# Fitting a nanobody to a helix-turn-helix protein

A phenylalanine on one of the target's helices gave this site its character, forming an aromatic patch with a nearby tyrosine amid aliphatic and acidic side chains. The target was an HTH cro/C1-type domain-containing protein from Gammaproteobacteria, and the binder was a nanobody. Every structure and every effect on binding described here came from computation, not experiment.

Target sequence: MEALTGGRLTLGETIQAIRQCDEIKQSDFAKKLGVSKSYLCDLEKNRKEVSLKKAVEFAKILEYSEEFFVQLALEDMFERQGLHFELKVSKAA

Starting nanobody: QVQLQESGGGLVQAGGSLRLTCALSERGLRPFGMGWFRQPPGKEREFVASLIFPIRRTHYTDSVKGRFTISRDNAENTLYLQMNSLKTEDTAVYYCAAALGYDVGREEDYDYWGQGTQVTVSS

A model of the two together, with the target as the first chain:
Amino acid sequence: MEALTGGRLTLGETIQAIRQCDEIKQSDFAKKLGVSKSYLCDLEKNRKEVSLKKAVEFAKILEYSEEFFVQLALEDMFERQGLHFELKVSKAA
Amino acid sequence: QVQLQESGGGLVQAGGSLRLTCALSERGLRPFGMGWFRQPPGKEREFVASLIFPIRRTHYTDSVKGRFTISRDNAENTLYLQMNSLKTEDTAVYYCAAALGYDVGREEDYDYWGQGTQVTVSS
Repeated sequence: MEALTGGRLTLGETIQAIRQCDEIKQSDFAKKLGVSKSYLCDLEKNRKEVSLKKAVEFAKILEYSEEFFVQLALEDMFERQGLHFELKVSKAA
Repeated sequence: QVQLQESGGGLVQAGGSLRLTCALSERGLRPFGMGWFRQPPGKEREFVASLIFPIRRTHYTDSVKGRFTISRDNAENTLYLQMNSLKTEDTAVYYCAAALGYDVGREEDYDYWGQGTQVTVSS
């Protein structure tokens, strides 16, 4: 309910922020993620929907939580349909 | 797994300053959310400040706004709390905490906790 830190970011915005904070060129970051530079550009600008499998792959490569990247991807999918849901993702045992 | 270790606590006179440091492990999952909490004597632990890295959004409890600054040094993997204009009511054990996502407002949002460092502000 209360987010003390403001609103959520999309998965693309999160990936862009990680790249910028780590000071990595977009072309080098695209290589790290195994995607083209144009794909990464579209992803960071929210012009590209990310599959759940891709979200997991990106999280693994970047060493961030897979559950959180999947949560962001799912929330992005909901938002594209005009649906505003709060999601919590856990790995099955 | 994220491991956290606080340092920088101590005794200080009212009006003084302290800088708390929280060292994060260099291995394991990277947290998005970082925060400071404090437990005053005889009271429950309360929120002080939070930061969402990498976007650097910060929030502060009202009683510390303008006096405390949360920051992170990505190169040294260190979270800081700069505490200025300290008051006796700031006396508490201070804890740093880390969250794997963006929710950073409540204790239950944090997945990892440090051991705490004592700050005592004398009049």

Residues are numbered sequentially along each chain, not by an antibody scheme. Each mutant was made from, and compared with, the best design so far, called the reference.

## The hydrophobic patch

The first mutant was P54→L/G101→L. In CDR2, P54 rested on target A17 and I18, while G101 in CDR3 grazed target F68. Predicted affinity showed no real departure from the reference, which stayed in place. L54 also reached target C21, and L101 met target E67 and F68, but binder F32 lost target T14 and I18. The gains and losses may have cancelled.

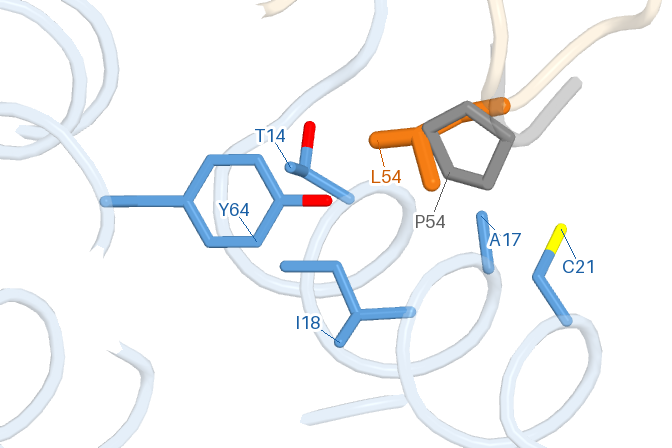
P54→L beside target A17, I18 and C21, with the old side chain gray, the new one orange and target residues blue. In every panel, a dashed line is a polar contact in that particular model; a bond that most other predictions lack is treated as absent in the text.

F32→K/G101→R changed the same glycine along with a CDR1 ring that lay against target T14, I18, Y64, F68 and F69. What the pair did to predicted binding was weaken it greatly, and it was dropped. The binder could no longer be placed reliably. Positive charges probably suited this greasy patch poorly, though neither replacement was tested alone.

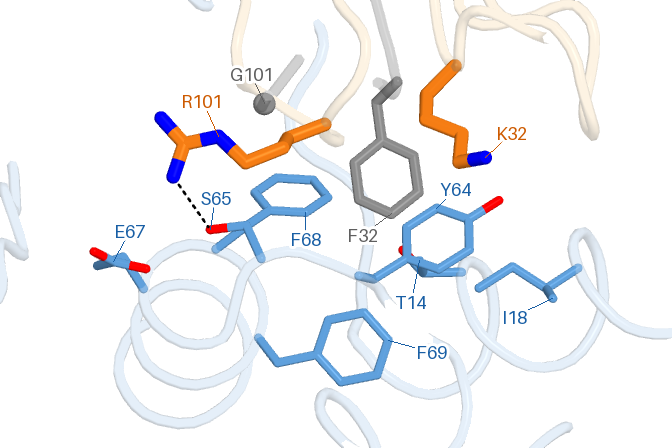
F32→K/G101→R with target T14, I18, Y64, F68 and F69.

Y102→D replaced a CDR3 tyrosine that contacted target L9, T14, F68 and L72 and hydrogen-bonded to T14. Swapping in aspartate left the nanobody a far stronger predicted binder, and it became the reference. D102 touched only target F68. Elsewhere, binder F32 traded target I18 and F69 for L9, and binder N74 gained a hydrogen bond to the backbone of target C21. Removing the bulky ring may have let the loops settle, but the contacts did not explain so large a gain.

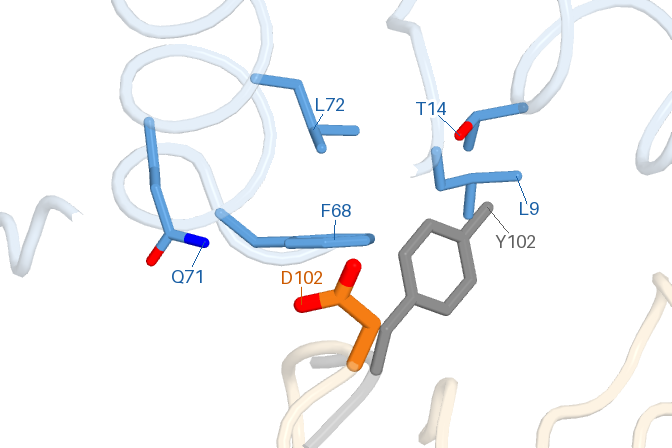
Y102→D among target L9, T14, F68, Q71 and L72.

## CDR1 and the loop around target Y64

Next came R30→K/G101→L. Whereas G101 only skimmed target F68, R30 made a salt bridge with target D22, a backbone-to-backbone hydrogen bond with E63 and a hydrogen bond to Y64. The modelled grip on the target loosened sharply, so the reference stood. The pose shifted, L101 leaned on target F68, and K30 bonded to the backbones of target L62 and E63 without the salt bridge. Lysine kept the charge but perhaps lacked arginine's reach and forked hydrogen-bonding tip, although the leucine could also have contributed.

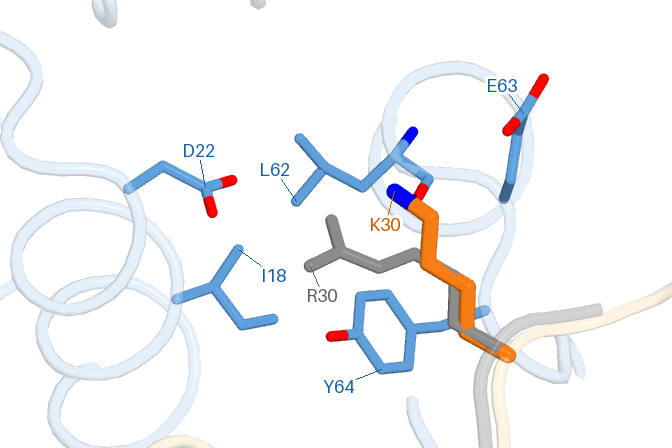
R30→K near target D22, L62, E63 and Y64.

L29→K/R30→F altered that arginine and its neighbor, a leucine lying against target E63 and S65. Computed binding was worse than that of the reference, and the pair was discarded. Both new side chains contacted target E63 and Y64, and the backbone bond survived. The missing bridge to target D22 was a plausible cause, since a phenyl ring cannot pair with a carboxylate as arginine does.

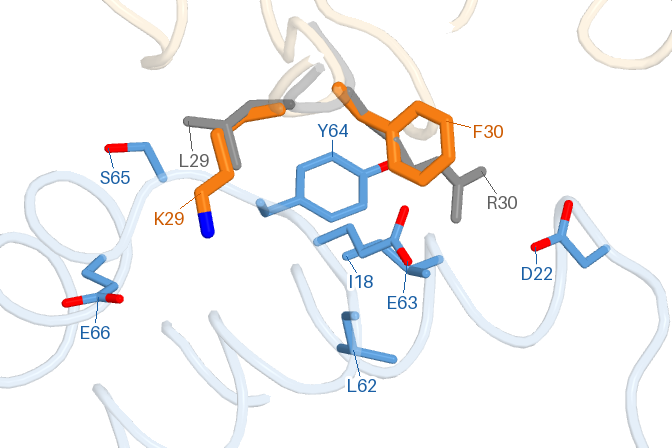
L29→K/R30→F with target D22, E63, Y64 and S65.

L29→I changed only the leucine beside target E63 and S65. The model suggested that this left affinity about where it was, and it was not kept. I29 held both contacts and added target Y64, so either branched shape seemed to fit.

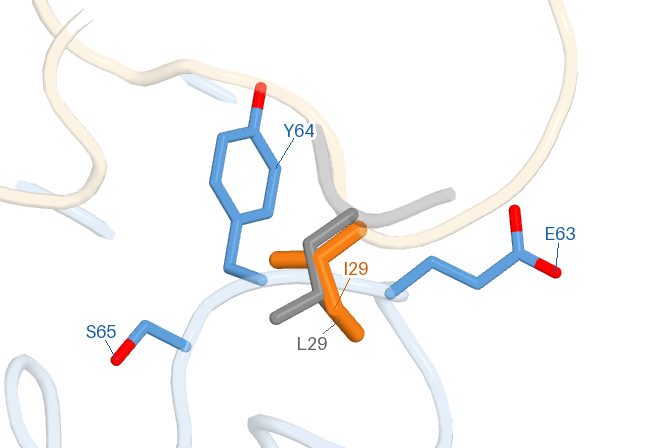
L29→I against target E63, Y64 and S65.

## Around target C21 and D22

F53→Y added a hydroxyl to the CDR2 ring resting on target C21. The affinity prediction was essentially unchanged, and so was the reference. Y53 made the same contact, and its hydroxyl apparently found no partner.

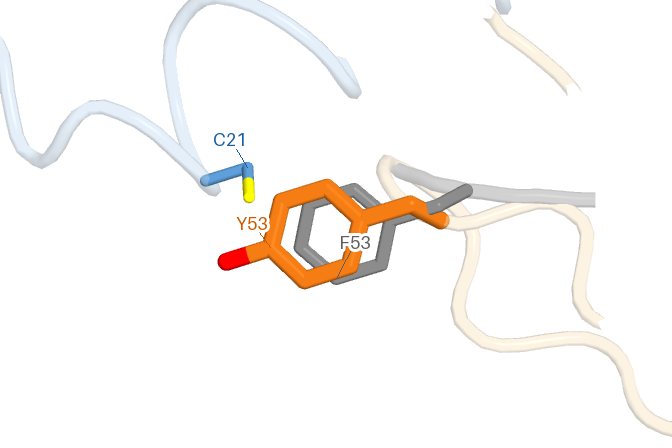
F53→Y beside target C21.

R30→S shortened the residue that bridged to target D22 and bonded to Y64. Its predicted effect was to weaken binding, so arginine stayed. S30 retained the backbone bond to target E63 and still touched Y64, but the salt bridge and the hydrogen bond to Y64 were gone. This single replacement gave the clearest sign that the arginine side chain mattered.

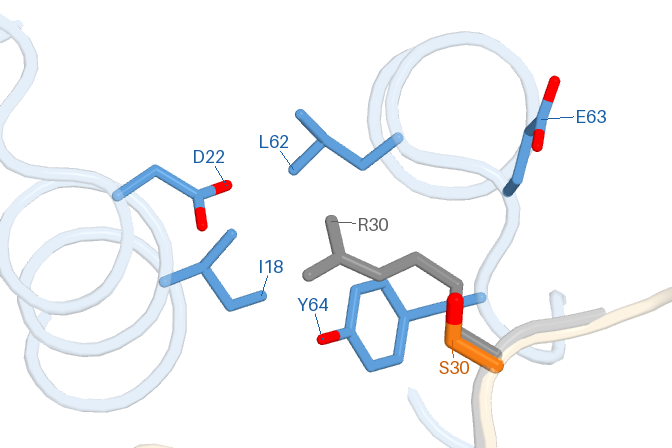
R30→S with target D22, E63 and Y64.

## The borders of the hydrophobic patch

In P31→D/I55→T, the old proline brushed target Y64 and the isoleucine sat against target L4 and L9. Swapping in this pair made the nanobody a much weaker predicted binder, and it was set aside. No dependable pose emerged, leaving no contacts to interpret. A new charge near target E63, a more flexible CDR1 or lost hydrophobic contact could each have played a part.

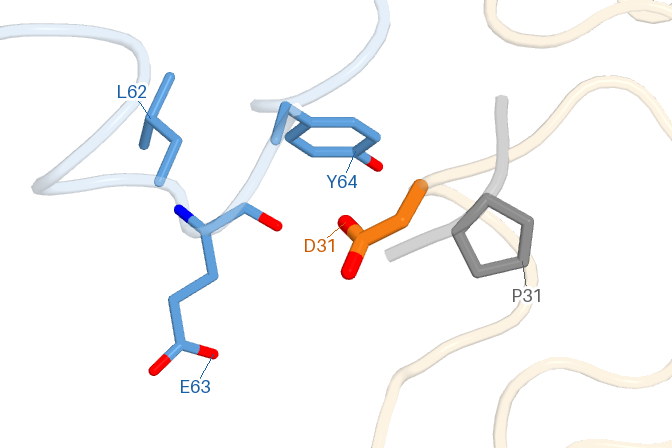
P31→D, with the mutant laid onto the earlier design's pose, near target L62, E63 and Y64.

G101→S gave a small side chain to the glycine at the edge of target F68. The computed grip neither tightened nor loosened, and glycine remained. S101 made fuller contact with that ring, which seemed to be worth little.

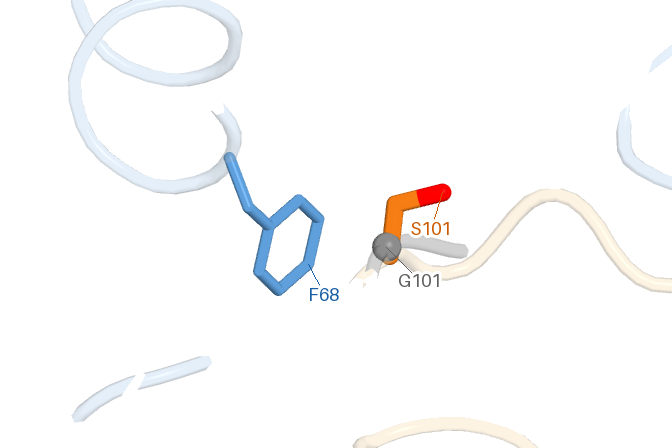
G101→S next to target F68.

## CDR3 and its surroundings

D103→R/G105→L replaced two CDR3 residues that had no lasting contact with the target. Predicted binding afterward was better than that of the reference, and both replacements were carried forward. R103 formed a salt bridge with target E75, lay against E86 and hydrogen-bonded to the backbone of L87. Binder D102 gained a hydrogen bond to target Q71, while L105 found no steady partner. Reversing a negative charge near the target's glutamates was the likeliest explanation, though this mutant did not separate the two changes.

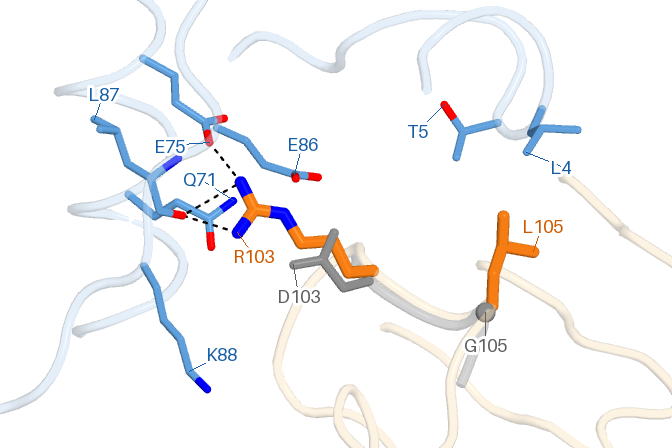
D103→R/G105→L with target Q71, E75, E86 and L87.

F53→L/G101→N changed the ring on target C21 and the glycine grazing target F68. According to the model, affinity stayed roughly level, and neither replacement was adopted. L53 nearly lost touch with target C21, N101 settled on target F68, and binder D102 lost its bond to target Q71. These small changes may have offset one another.

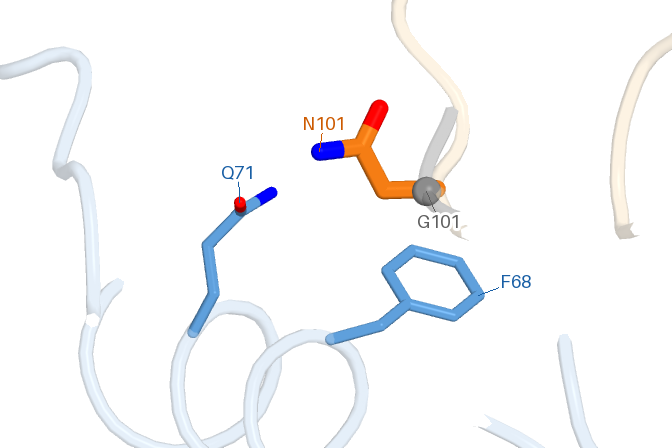
G101→N near target F68 and Q71.

R103→M put a long, uncharged side chain in place of the arginine engaging target E75, E86 and L87. Predicted affinity declined from the reference, which was retained. M103 only brushed target L4 and E86, with no salt bridge or backbone bond. Because binder L105 was still present, this suggested that arginine's charged, hydrogen-bonding tip had value of its own.

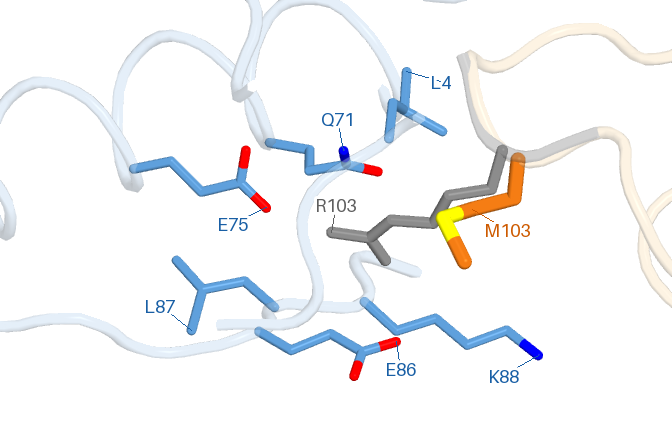
R103→M with target L4, E75, E86 and L87.

## The aromatic face at target Y64 and F68

F32→Y/I55→T modified the ring contacting target L9, T14, Y64 and F68, along with the isoleucine on target L9. What this did to computed binding was strengthen it, and the mutant became the reference. Y32 kept target T14, Y64 and F68, while T55 lightly touched target L9 and A17. No new hydrogen bond appeared, and the contacts did not explain the gain or assign it to either replacement. Threonine's presence here did hint that P31→D had been the trouble in the earlier pair.

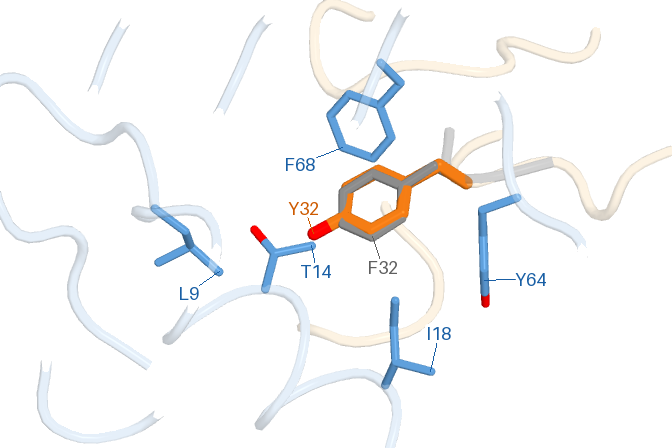
F32→Y among target L9, T14, I18, Y64 and F68.

Y32→R/R103→A removed both the ring on target T14, Y64 and F68 and the arginine that by now bridged to target E75 and E86. These swaps left a far weaker predicted binder, which was discarded. It took a different pose, with R32 forming a salt bridge to target E67 and A103 skimming target F68. The new bridge presumably could not make up for the lost aromatic and ionic contacts.

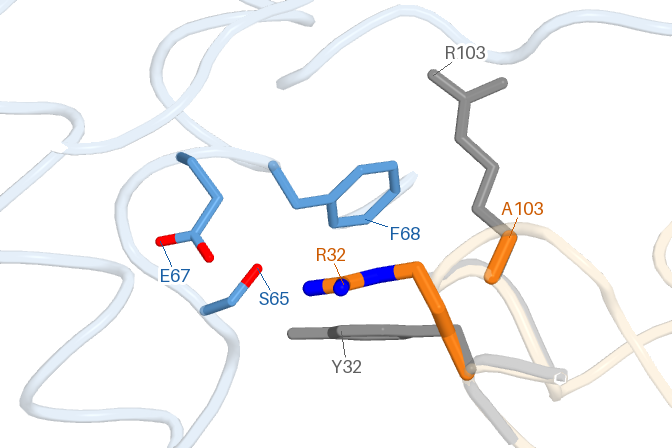
Y32→R/R103→A, with the old binder laid onto the new pose, near target S65, E67 and F68.

P31→L replaced the proline that just reached target Y64. The modelled grip was neither tighter nor looser, so proline stayed. L31 made equally slight contact, suggesting that proline's rigidity was not essential.

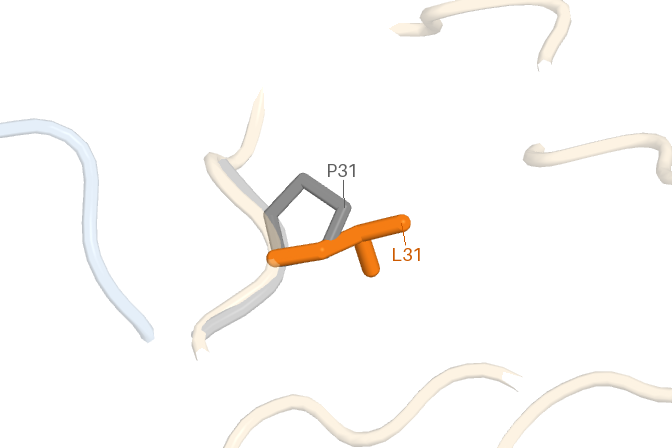
P31→L, with no target residue close enough to be drawn.

## The target's N-terminal stretch

R57→Y changed a CDR2 arginine that hydrogen-bonded to the backbone of target G7. Predicted binding was on par with that of the reference, which was kept. Y57 rested against target G6 instead, apparently an even trade.

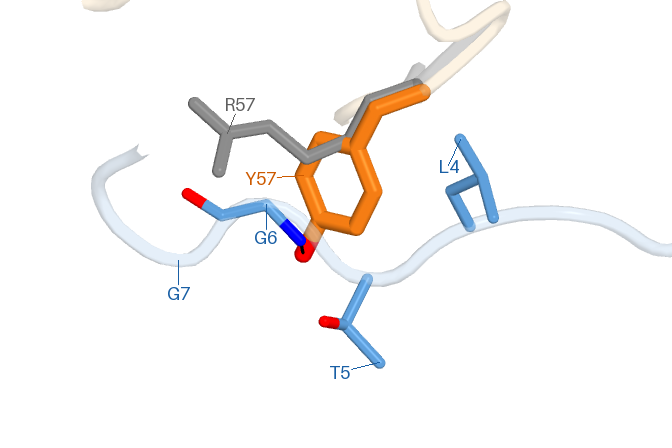
R57→Y alongside target L4, T5, G6 and G7.

## The whole interface

The best design overall carried F32→Y/I55→T/Y102→D/D103→R/G105→L. It was predicted to bind far better than the starting nanobody, with a confidently modelled interface.

Final nanobody: QVQLQESGGGLVQAGGSLRLTCALSERGLRPYGMGWFRQPPGKEREFVASLIFPTRRTHYTDSVKGRFTISRDNAENTLYLQMNSLKTEDTAVYYCAAALGDRVLREEDYDYWGQGTQVTVSS

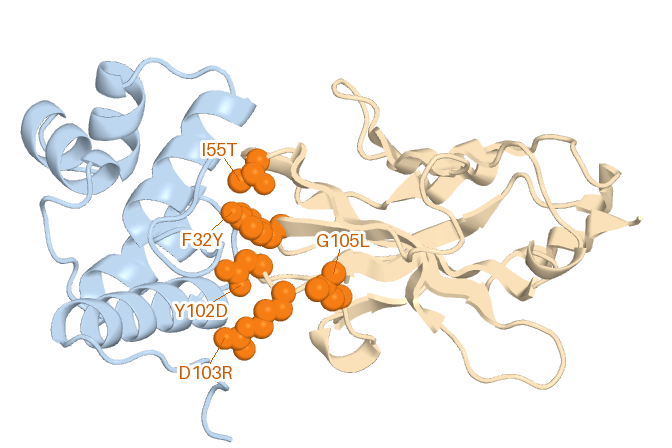
The final complex, with the target pale blue, the binder pale orange and side chains that differ from the start as orange spheres.

The predictions favored an aromatic center flanked by arginines. Binder position 32 suited a ring against target T14, Y64 and F68, with tyrosine, alongside T55, in the best design. Binder R30 paired with target D22 and held the E63–Y64 loop, while binder R103 engaged target E75, E86 and the backbone of L87. At binder position 102, aspartate was strongly preferred to tyrosine.

The predictions argued against replacing either arginine, and every mutant with a charge at binder position 31 or 32 fared much worse, although each carried a second replacement. Extra packing from binder positions 29, 54 and 101 brought no clear benefit. Expected binding was best with a ring on the hydrophobic patch and positive charges facing target D22 and E75.